# Reading a nanobody interface with shikimate kinase

The target was shikimate kinase from Eubacteriales, an enzyme that phosphorylates shikimate on the way to aromatic amino acids. The site spanned several helices and their neighbouring loops, mixing hydrophobic patches with arginines and acidic side chains.

Target sequence: MKNVILIGFMGAGKTTVGERYAKKHGLPMVDTDWLIEERAGMTISEIFAQKGEDEFRRTETAVLQTLLSDTQEKVISVGGGLPLREENRRLLKQLGTVIYLEVNPDTVLKRLKGDTTRPLLQGGDVTRRVEELIAARGPIYREAAGLIVDVNGRSVGEIVTELEERMGFE

Starting nanobody (VHH): QGQLVESGGGLVQPGGSLRLSCADAGDLFVLSTMAWYRQAPGKERELVARISSYGRTKYADFVKGRFTISRDNAKSTLYLQMNSLKPEDTAMYYCARFSRIEGNKLYWGQGTRVTVSA

This is the structural model for those sequences.
């Protein structure tokens, strides 16, 4: 199985990097959150509200199992919480090359600026919380990954070029 | 983990108005999608309205323009202005915070009761 699998914190650029890589290499792209919603016929927040967190987490795993049965190479963008369970990390490794797009808190906050302007820039508590989340998840993402790519201060093109180099010759 | 605390419920006559508030003591309100849900006795909890961190809103069909969801990011407070209330709107109303940044997690408040009767 030769899927290109992108994991990382929200704001790391998984969708943007994934789309550029997929287009350049003529590959389909999917997102695990999109697949979850398609399978459930409802949004993720509605899955939580109507069916609960346990059912949502089971659906995350079910989506990975369905992807295992698909032989077409794809780019897969992975929801930030999915790799936090060991079962899912094992399935990701079976699916292909797991790439951690590593991002620092400053970059995350800058990229989220387009989502919510002034309040993010004024919220010192938001900064601290983002720092805590990244620190807590970093070791888990590093353990899951076959490759780690630093995305801070780099263009999408630079990141895609590094992915091509490391995946082609390693 | 922040705590969501609803207020503003009460008893109101048909056709009346109420404004619900939800204060979020947590740190991630501004990055979260916020929502109001309701649960009438013997029924499943259902979406009333939601508002994304960007301000995009969605309303349940039964709202039919009677309710307005809004958020004040500076105060970390979610609102629901409810007008033209009907007896069918009688329910416990819950604030919800959906956090993608925490890996898709949903947090609930304790609820505030709205009763619409003559």
């Amino acid at each position: 199985m030769k899927n290109v699998i992108l994991i990382g914190f929200m704001g790391a650029g998984k969708t943007t990097v994934g789309e550029r890589y997929a287009k350049k290499h003529g590959l389909p792209m999917v997102d695990t959150d999109w697949l979850i919603e398609e399978r459930a016929g409802m949004t993720i927040s509605e899955i939580f509200a109507q069916k609960g967190e346990d059912e949502f987490r089971r659906t995350e795993t079910a989506v990975l199992q369905t992807l295992l049965s698909d032989t077409q190479e794809k780019v897969i963008s992975v929801g930030g919480g999915l790799p936090l369970r060991e079962e899912n990390r094992r399935l990701l490794k079976q699916l292909g090359t797991v790439i951690y797009l590593e991002v620092n808190p400053d970059t995350v906050l800058k990229r989220l600026k387009g989502d919510t302007t002034r309040p993010l820039l004024q919220g010192g508590d938001v900064t601290r919380r983002v720092e805590e989340l990244i620190a807590a998840r970093g070791p888990i993402y590093r353990e899951a990954a076959g490759l780690i790519v630093d995305v801070n201060g780099r263009s999408v093109g630079e990141i895609v070029t590094e992915l091509e180099e490391r995946m082609g010759f390693e | 983990q922040g705590q969501l605390v609803e207020s503003g419920g009460g008893l109101v006559q048909p056709g009346g108005s109420l404004r619900l508030s939800c204060a979020d003591a947590g740190d991630l309100f501004v990055l979260s999608t916020m929502a109001w849900y309701r649960q009438a006795p013997g029924k499943e909890r259902e979406l009333v309205a939601r508002i994304s961190s960007y301000g995009r809103t969605k309303y349940a069909d039964f709202v039919k323009g009677r309710f307005t969801i809004s958020r004040d990011n500076a105060k970390s407070t979610l609102y629901l202005q409810m007008n033209s209330l009907k007896p069918e709107d009688t329910a416990m109303y819950y604030c919800a915070r959906f956090s993608r940044i925490e890996g898709n997690k949903l947090y609930w408040g304790q609820g505030t009761r709205v009763t619409v009767s003559a």

Every effect on binding described here came from computational evaluation of modelled structures, with nothing measured experimentally. Numbering runs sequentially along each chain and follows no antibody scheme. Each variant was built on, and compared with, the working design, meaning the best nanobody up to that point.

## The contact surfaces of CDR3 and CDR1

Phe98Trp enlarged a CDR3 ring that rested against target Ile44, Ser45 and Phe48. Predicted affinity decreased sharply, and the nanobody could not be placed reliably. The larger indole may have fitted poorly, though there were no trustworthy contacts to check.

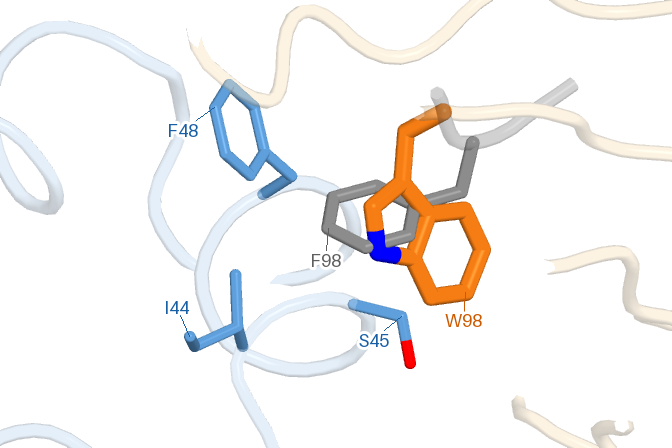
Phe98Trp beside target Ile44, Ser45 and Phe48, with the old side chain in gray, the new one in orange and target residues in blue. The close-ups each come from a single predicted structure, whose polar contacts are dashed; the text follows the consensus of the predictions, so the two can differ.

Ile101Trp changed a CDR3 residue that touched target Phe9, Met10 and Leu133, with a backbone hydrogen bond to Arg137. The modelled interface deteriorated badly. No dependable binding arrangement emerged, possibly because this hydrophobic patch did not readily accommodate a large, rigid ring.

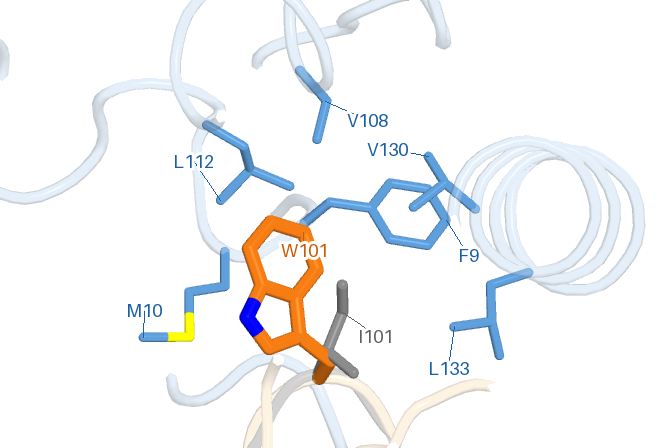
Ile101Trp among target Phe9, Met10, Val108, Leu112, Val130 and Leu133.

In CDR1, Leu28Glu put an acid where leucine had lain against target Arg129. The change was predicted to impair binding severely, and left the nanobody's position uncertain. A nearby arginine does not guarantee a salt bridge, and nonpolar contact with its long side chain may have mattered more.

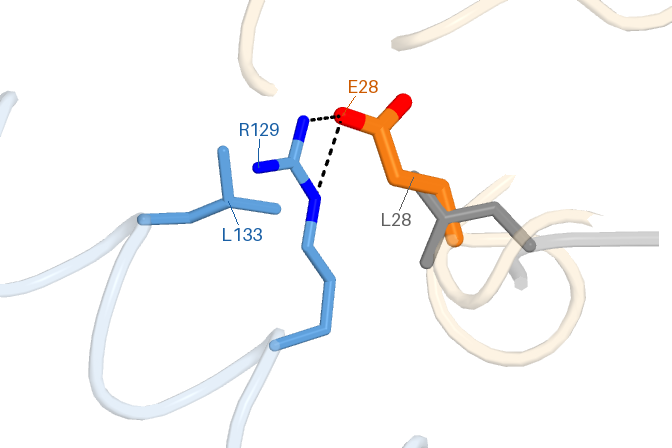
Leu28Glu near target Arg129 and Leu133.

Leu106Ile moved the branch point of a CDR3 side chain that contacted target Phe48 and Ala49. Predicted binding was reduced. Isoleucine retained only Phe48, and nanobody Leu31 lost target Val126. Branching closer to the backbone probably covered this helix surface less well.

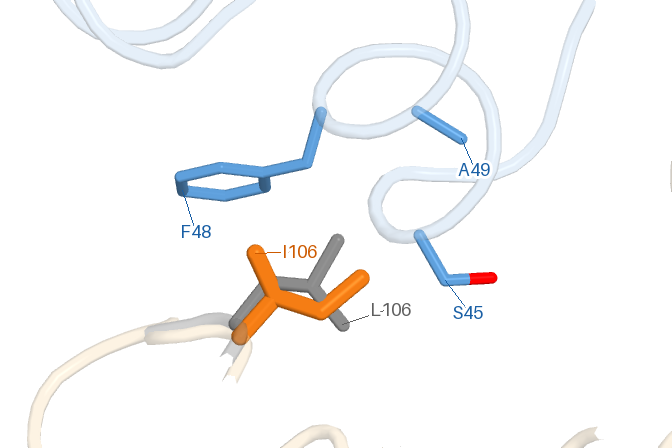
Leu106Ile beside target Ser45, Phe48 and Ala49.

Next door, Lys105Met removed the charge from a residue that only grazed target Phe48 and Arg57. Predicted affinity decreased steeply, with no reliable model of the complex. The lysine's sparse contacts did not explain so large an effect.

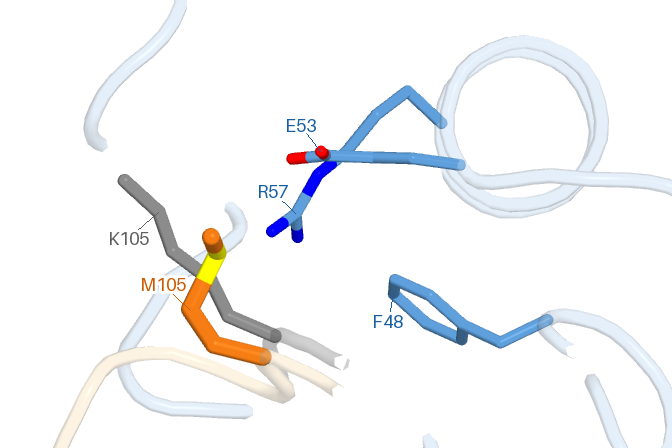
Lys105Met with target Phe48, Glu53 and Arg57.

Val30Ser introduced a small polar residue in CDR1, where valine had made marginal contact with target Leu120 and Val126. The modelled interface improved, and the change was carried forward. Serine only brushed those residues and Gln122, but nanobody Asp27 gained contact with target Gly124 and a hydrogen bond to the Asp125 backbone. The benefit may therefore have come indirectly, from how CDR1 settled.

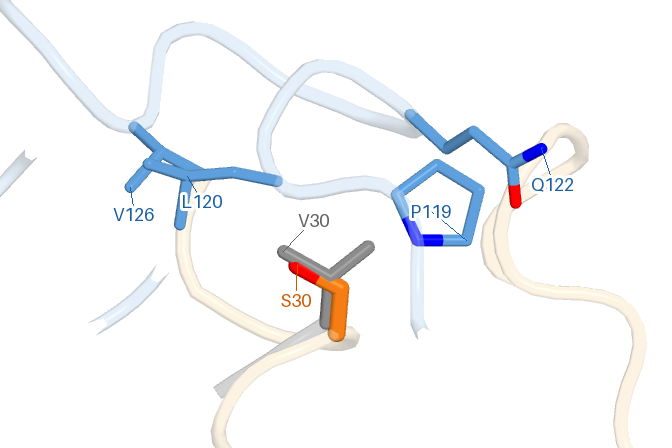
Val30Ser near target Pro119, Leu120, Gln122 and Val126.

## Around target Phe9, Arg129 and Leu133

With Ser30 in place, Ile101Trp again replaced the isoleucine lying against target Phe9, Met10 and Leu133. Predicted binding was reduced. Tryptophan kept Phe9, Met10 and the backbone bond to Arg137, but exchanged Leu133 for target Val108 and Leu112, while nanobody Arg100 gained contact with Met10. Reaching additional residues apparently did not compensate for a less suitable shape.

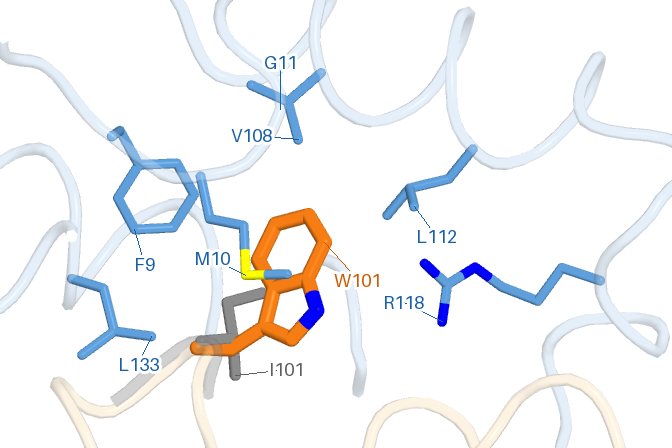
Ile101Trp amid target Phe9, Met10, Val108, Leu112 and Leu133.

Leu28Ile kept the hydrophobic character of the CDR1 residue beside target Arg129 while altering its branching. The modelled interface deteriorated greatly. Isoleucine still touched Arg129, but nanobody Asp27 lost its Gly124 contact and its bond to the Asp125 backbone, and nanobody Leu31 lost target Leu112. New contacts from nanobody Tyr54 to the target's Leu112 backbone and from Arg100 to Met10 did not offset what was probably a displacement of CDR1.

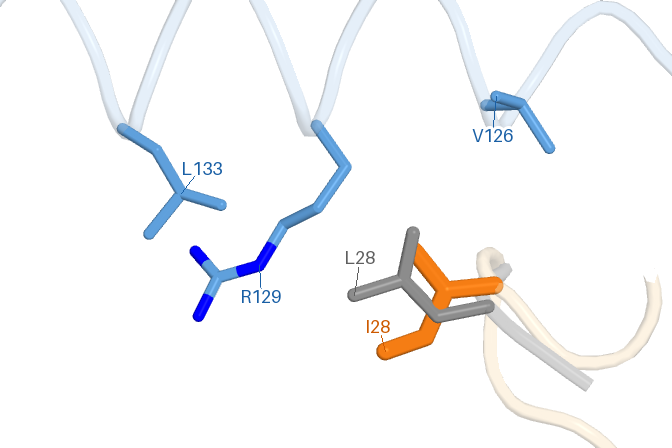
Leu28Ile beside target Val126, Arg129 and Leu133.

Leu28Phe offered target Arg129 an aromatic ring in place of the same leucine. Predicted affinity decreased. The ring touched Arg129 and also reached target Leu133. Nanobody Asp27 formed a salt bridge with Arg129 but lost its contacts with Gly124 and Asp125, suggesting that this shape also unsettled the neighbouring part of CDR1.

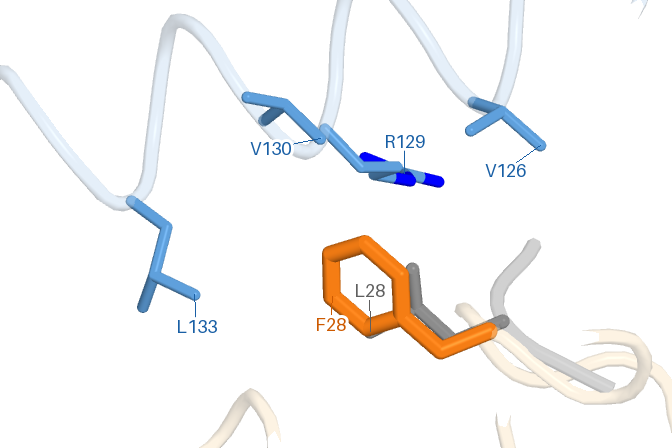
Leu28Phe with target Val126, Arg129, Val130 and Leu133.

In CDR3, Glu102Met replaced an acid that formed a salt bridge with target Arg129, touched Leu133 and bonded through its backbone to Arg137. Predicted binding was greatly reduced, and no convincing complex was obtained. Methionine could supply nonpolar contact but no negative charge, making loss of the salt bridge a likely cause.

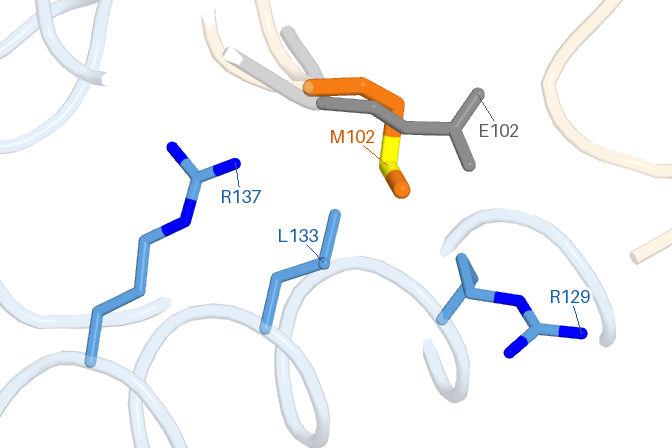
Glu102Met near target Arg129, Leu133 and Arg137.

## The CDR3 flank and the CDR2 edge

Leu106Ile was tried on the Ser30 working design, where leucine still met target Phe48 and Ala49. It was predicted to impair binding strongly. Isoleucine again kept only Phe48. Nanobody Arg50 lost a salt bridge to target Glu46, while nanobody Asp27 lost its Gly124 contact and its bond to the Asp125 backbone, ending up near that aspartate's negative charge. A small packing difference seemed to spread across the interface.

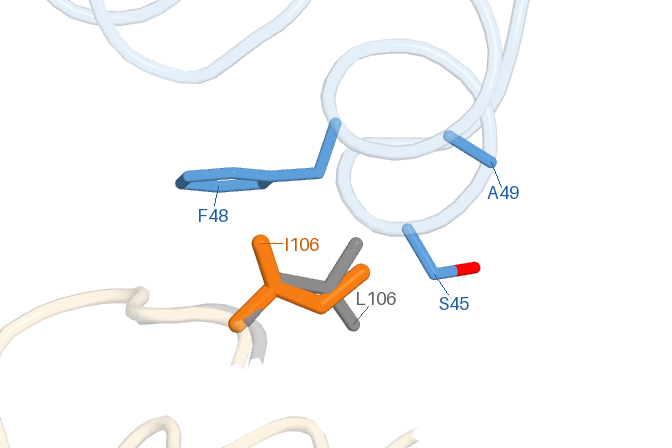
Leu106Ile shown with target Ser45, Phe48 and Ala49.

Tyr54Asn shortened a CDR2 residue that hydrogen-bonded to target Asp115 and leaned on Thr116 and Arg118. Predicted affinity increased, so Asn54 joined Ser30 in the working design. Asparagine made no persistent target contact, and nanobody Glu102 lost its contact with target Leu133. These losses did not explain the gain, although accommodating the tyrosine may have carried a cost.

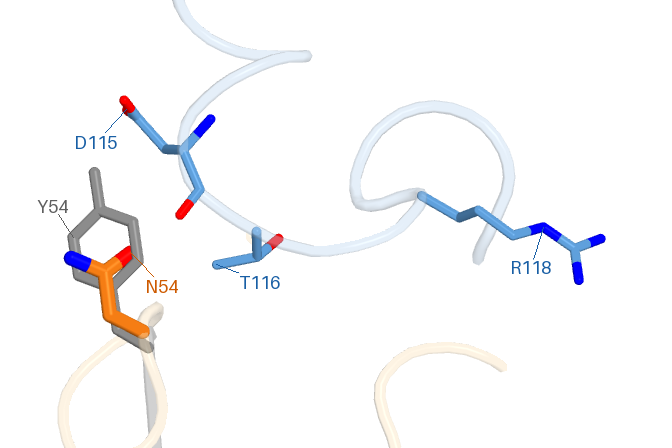
Tyr54Asn beside target Asp115, Thr116 and Arg118.

## The tip of CDR3

Ile101Met placed a flexible chain where isoleucine now touched target Phe9 and Leu133 and made its backbone bond to Arg137. Predicted binding was essentially unchanged, and isoleucine stayed. Methionine preserved those interactions and added target Met10, Leu112 and Val130, while nanobody Ser30 and Leu31 gained contacts with target Leu120. The cost of ordering a flexible side chain may have cancelled the extra packing.

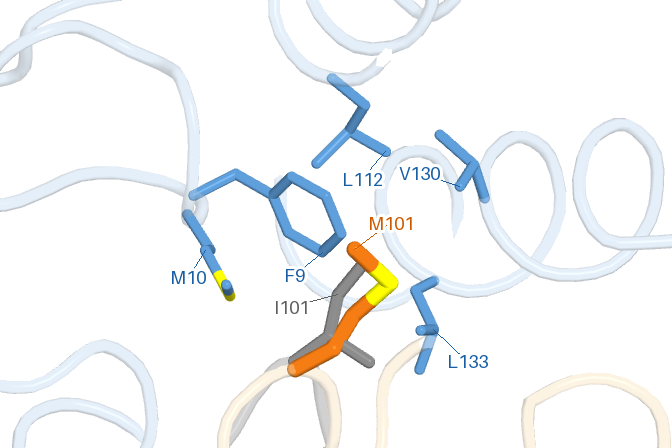
Ile101Met among target Phe9, Met10, Leu112, Val130 and Leu133.

Gly103Asp added a charged side chain to a residue whose backbone hydrogen-bonded to target Arg57. The modelled interface deteriorated severely. Aspartate touched target Gly80 and Gly81, bonded to the Gly81 backbone and formed a salt bridge with Arg137. However, the original Arg57 bond disappeared, as did the hydrogen bonds from nanobody Glu102 to target Arg137 and from nanobody Asn104 to target Asp33 and Arg57. Glycine probably allowed the loop shape on which this whole network depended.

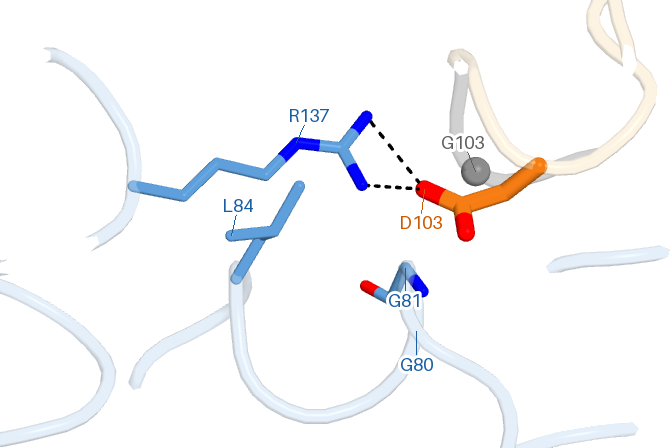
Gly103Asp with target Gly80, Gly81, Leu84 and Arg137.

## The target helix from Ile44 to Ala49

With Ser30 and Asn54 present, Phe98Trp again enlarged the ring facing target Ile44, Ser45 and Phe48. A large decrease in predicted affinity followed. The nanobody had no well-defined placement, consistent with a poor fit for the indole.

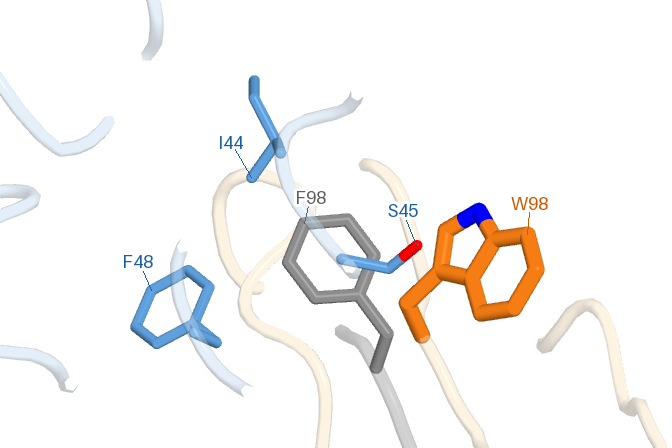
Phe98Trp next to target Ile44, Ser45 and Phe48.

Leu106Phe substituted an aromatic ring for the leucine touching target Phe48 and Ala49. This change was predicted to improve binding and entered the working design. Phenylalanine retained both contacts and added target Ser45. Its broad face probably covered more of the helix, whereas isoleucine had covered less.

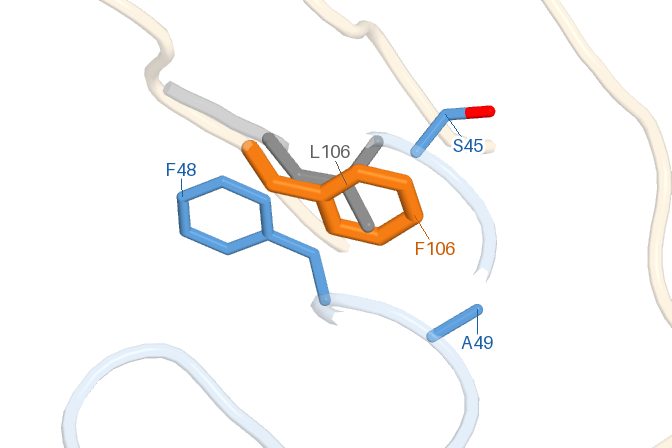
Leu106Phe beside target Ser45, Phe48 and Ala49.

Phe98Trp was then made alongside Phe106, with the original ring still contacting target Ile44, Ser45 and Phe48. Predicted binding was reduced, and Phe98 stayed. Tryptophan kept Ile44 and Ser45 but lost Phe48. Nanobody Asn104 and Phe106 lost target Ile44 and Ala49 respectively, although nanobody Ile101 and Glu102 gained contact with target Leu133. The larger ring appeared to disturb its neighbours' packing along the helix.

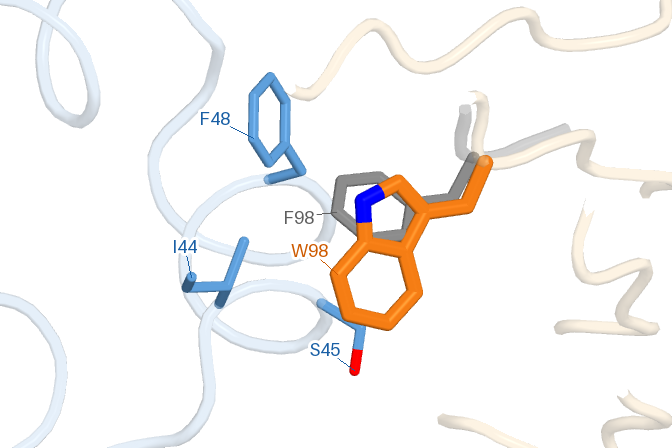
Phe98Trp shown with target Ile44, Ser45 and Phe48.

## The whole interface

The best design combined Val30Ser, Tyr54Asn and Leu106Phe. Its interface was modelled with confidence, and predicted binding was greatly improved over the starting nanobody.

Final sequence: QGQLVESGGGLVQPGGSLRLSCADAGDLFSLSTMAWYRQAPGKERELVARISSNGRTKYADFVKGRFTISRDNAKSTLYLQMNSLKPEDTAMYYCARFSRIEGNKFYWGQGTRVTVSA

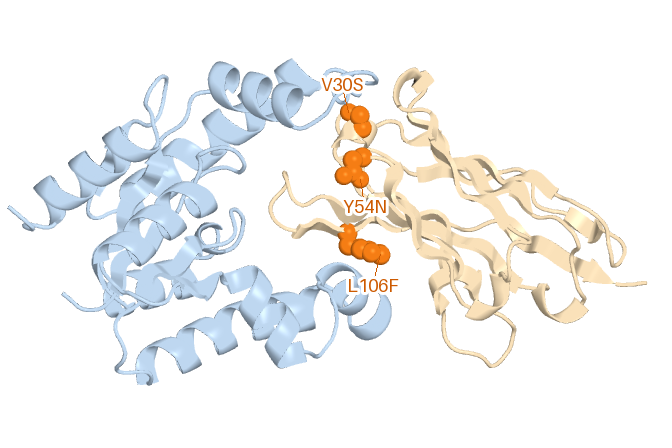
The final complex, with the target in pale blue, the nanobody in pale orange and the side chains changed by Val30Ser, Tyr54Asn and Leu106Phe as orange spheres.

The predictions favored an interface carried mainly by CDR3. Phenylalanines at nanobody positions 98 and 106 covered the target helix from Ile44 to Ala49, with framework Tyr37 and Trp108 also touching Ala49. Position 101 suited a medium-sized hydrophobic residue, isoleucine or methionine, against target Phe9 and Met10. Nanobody Glu102 supplied the acid for target Arg129, while Gly103 and Asn104 maintained hydrogen bonds to target Arg57, and Asn104 also to Asp33. Asn104 itself was never varied.

Outside CDR3, the models preferred leucine at 28 beside target Arg129, serine over valine at 30, and asparagine over tyrosine at 54. They disfavored tryptophan at 98 or 101, isoleucine at 106, glutamate, isoleucine or phenylalanine at 28, aspartate at 103, and methionine in place of the charged residues at 102 or 105. Added contacts alone were a poor guide: the predictions favored side chains that fitted while preserving the surrounding CDR1 packing and CDR3 hydrogen bonds.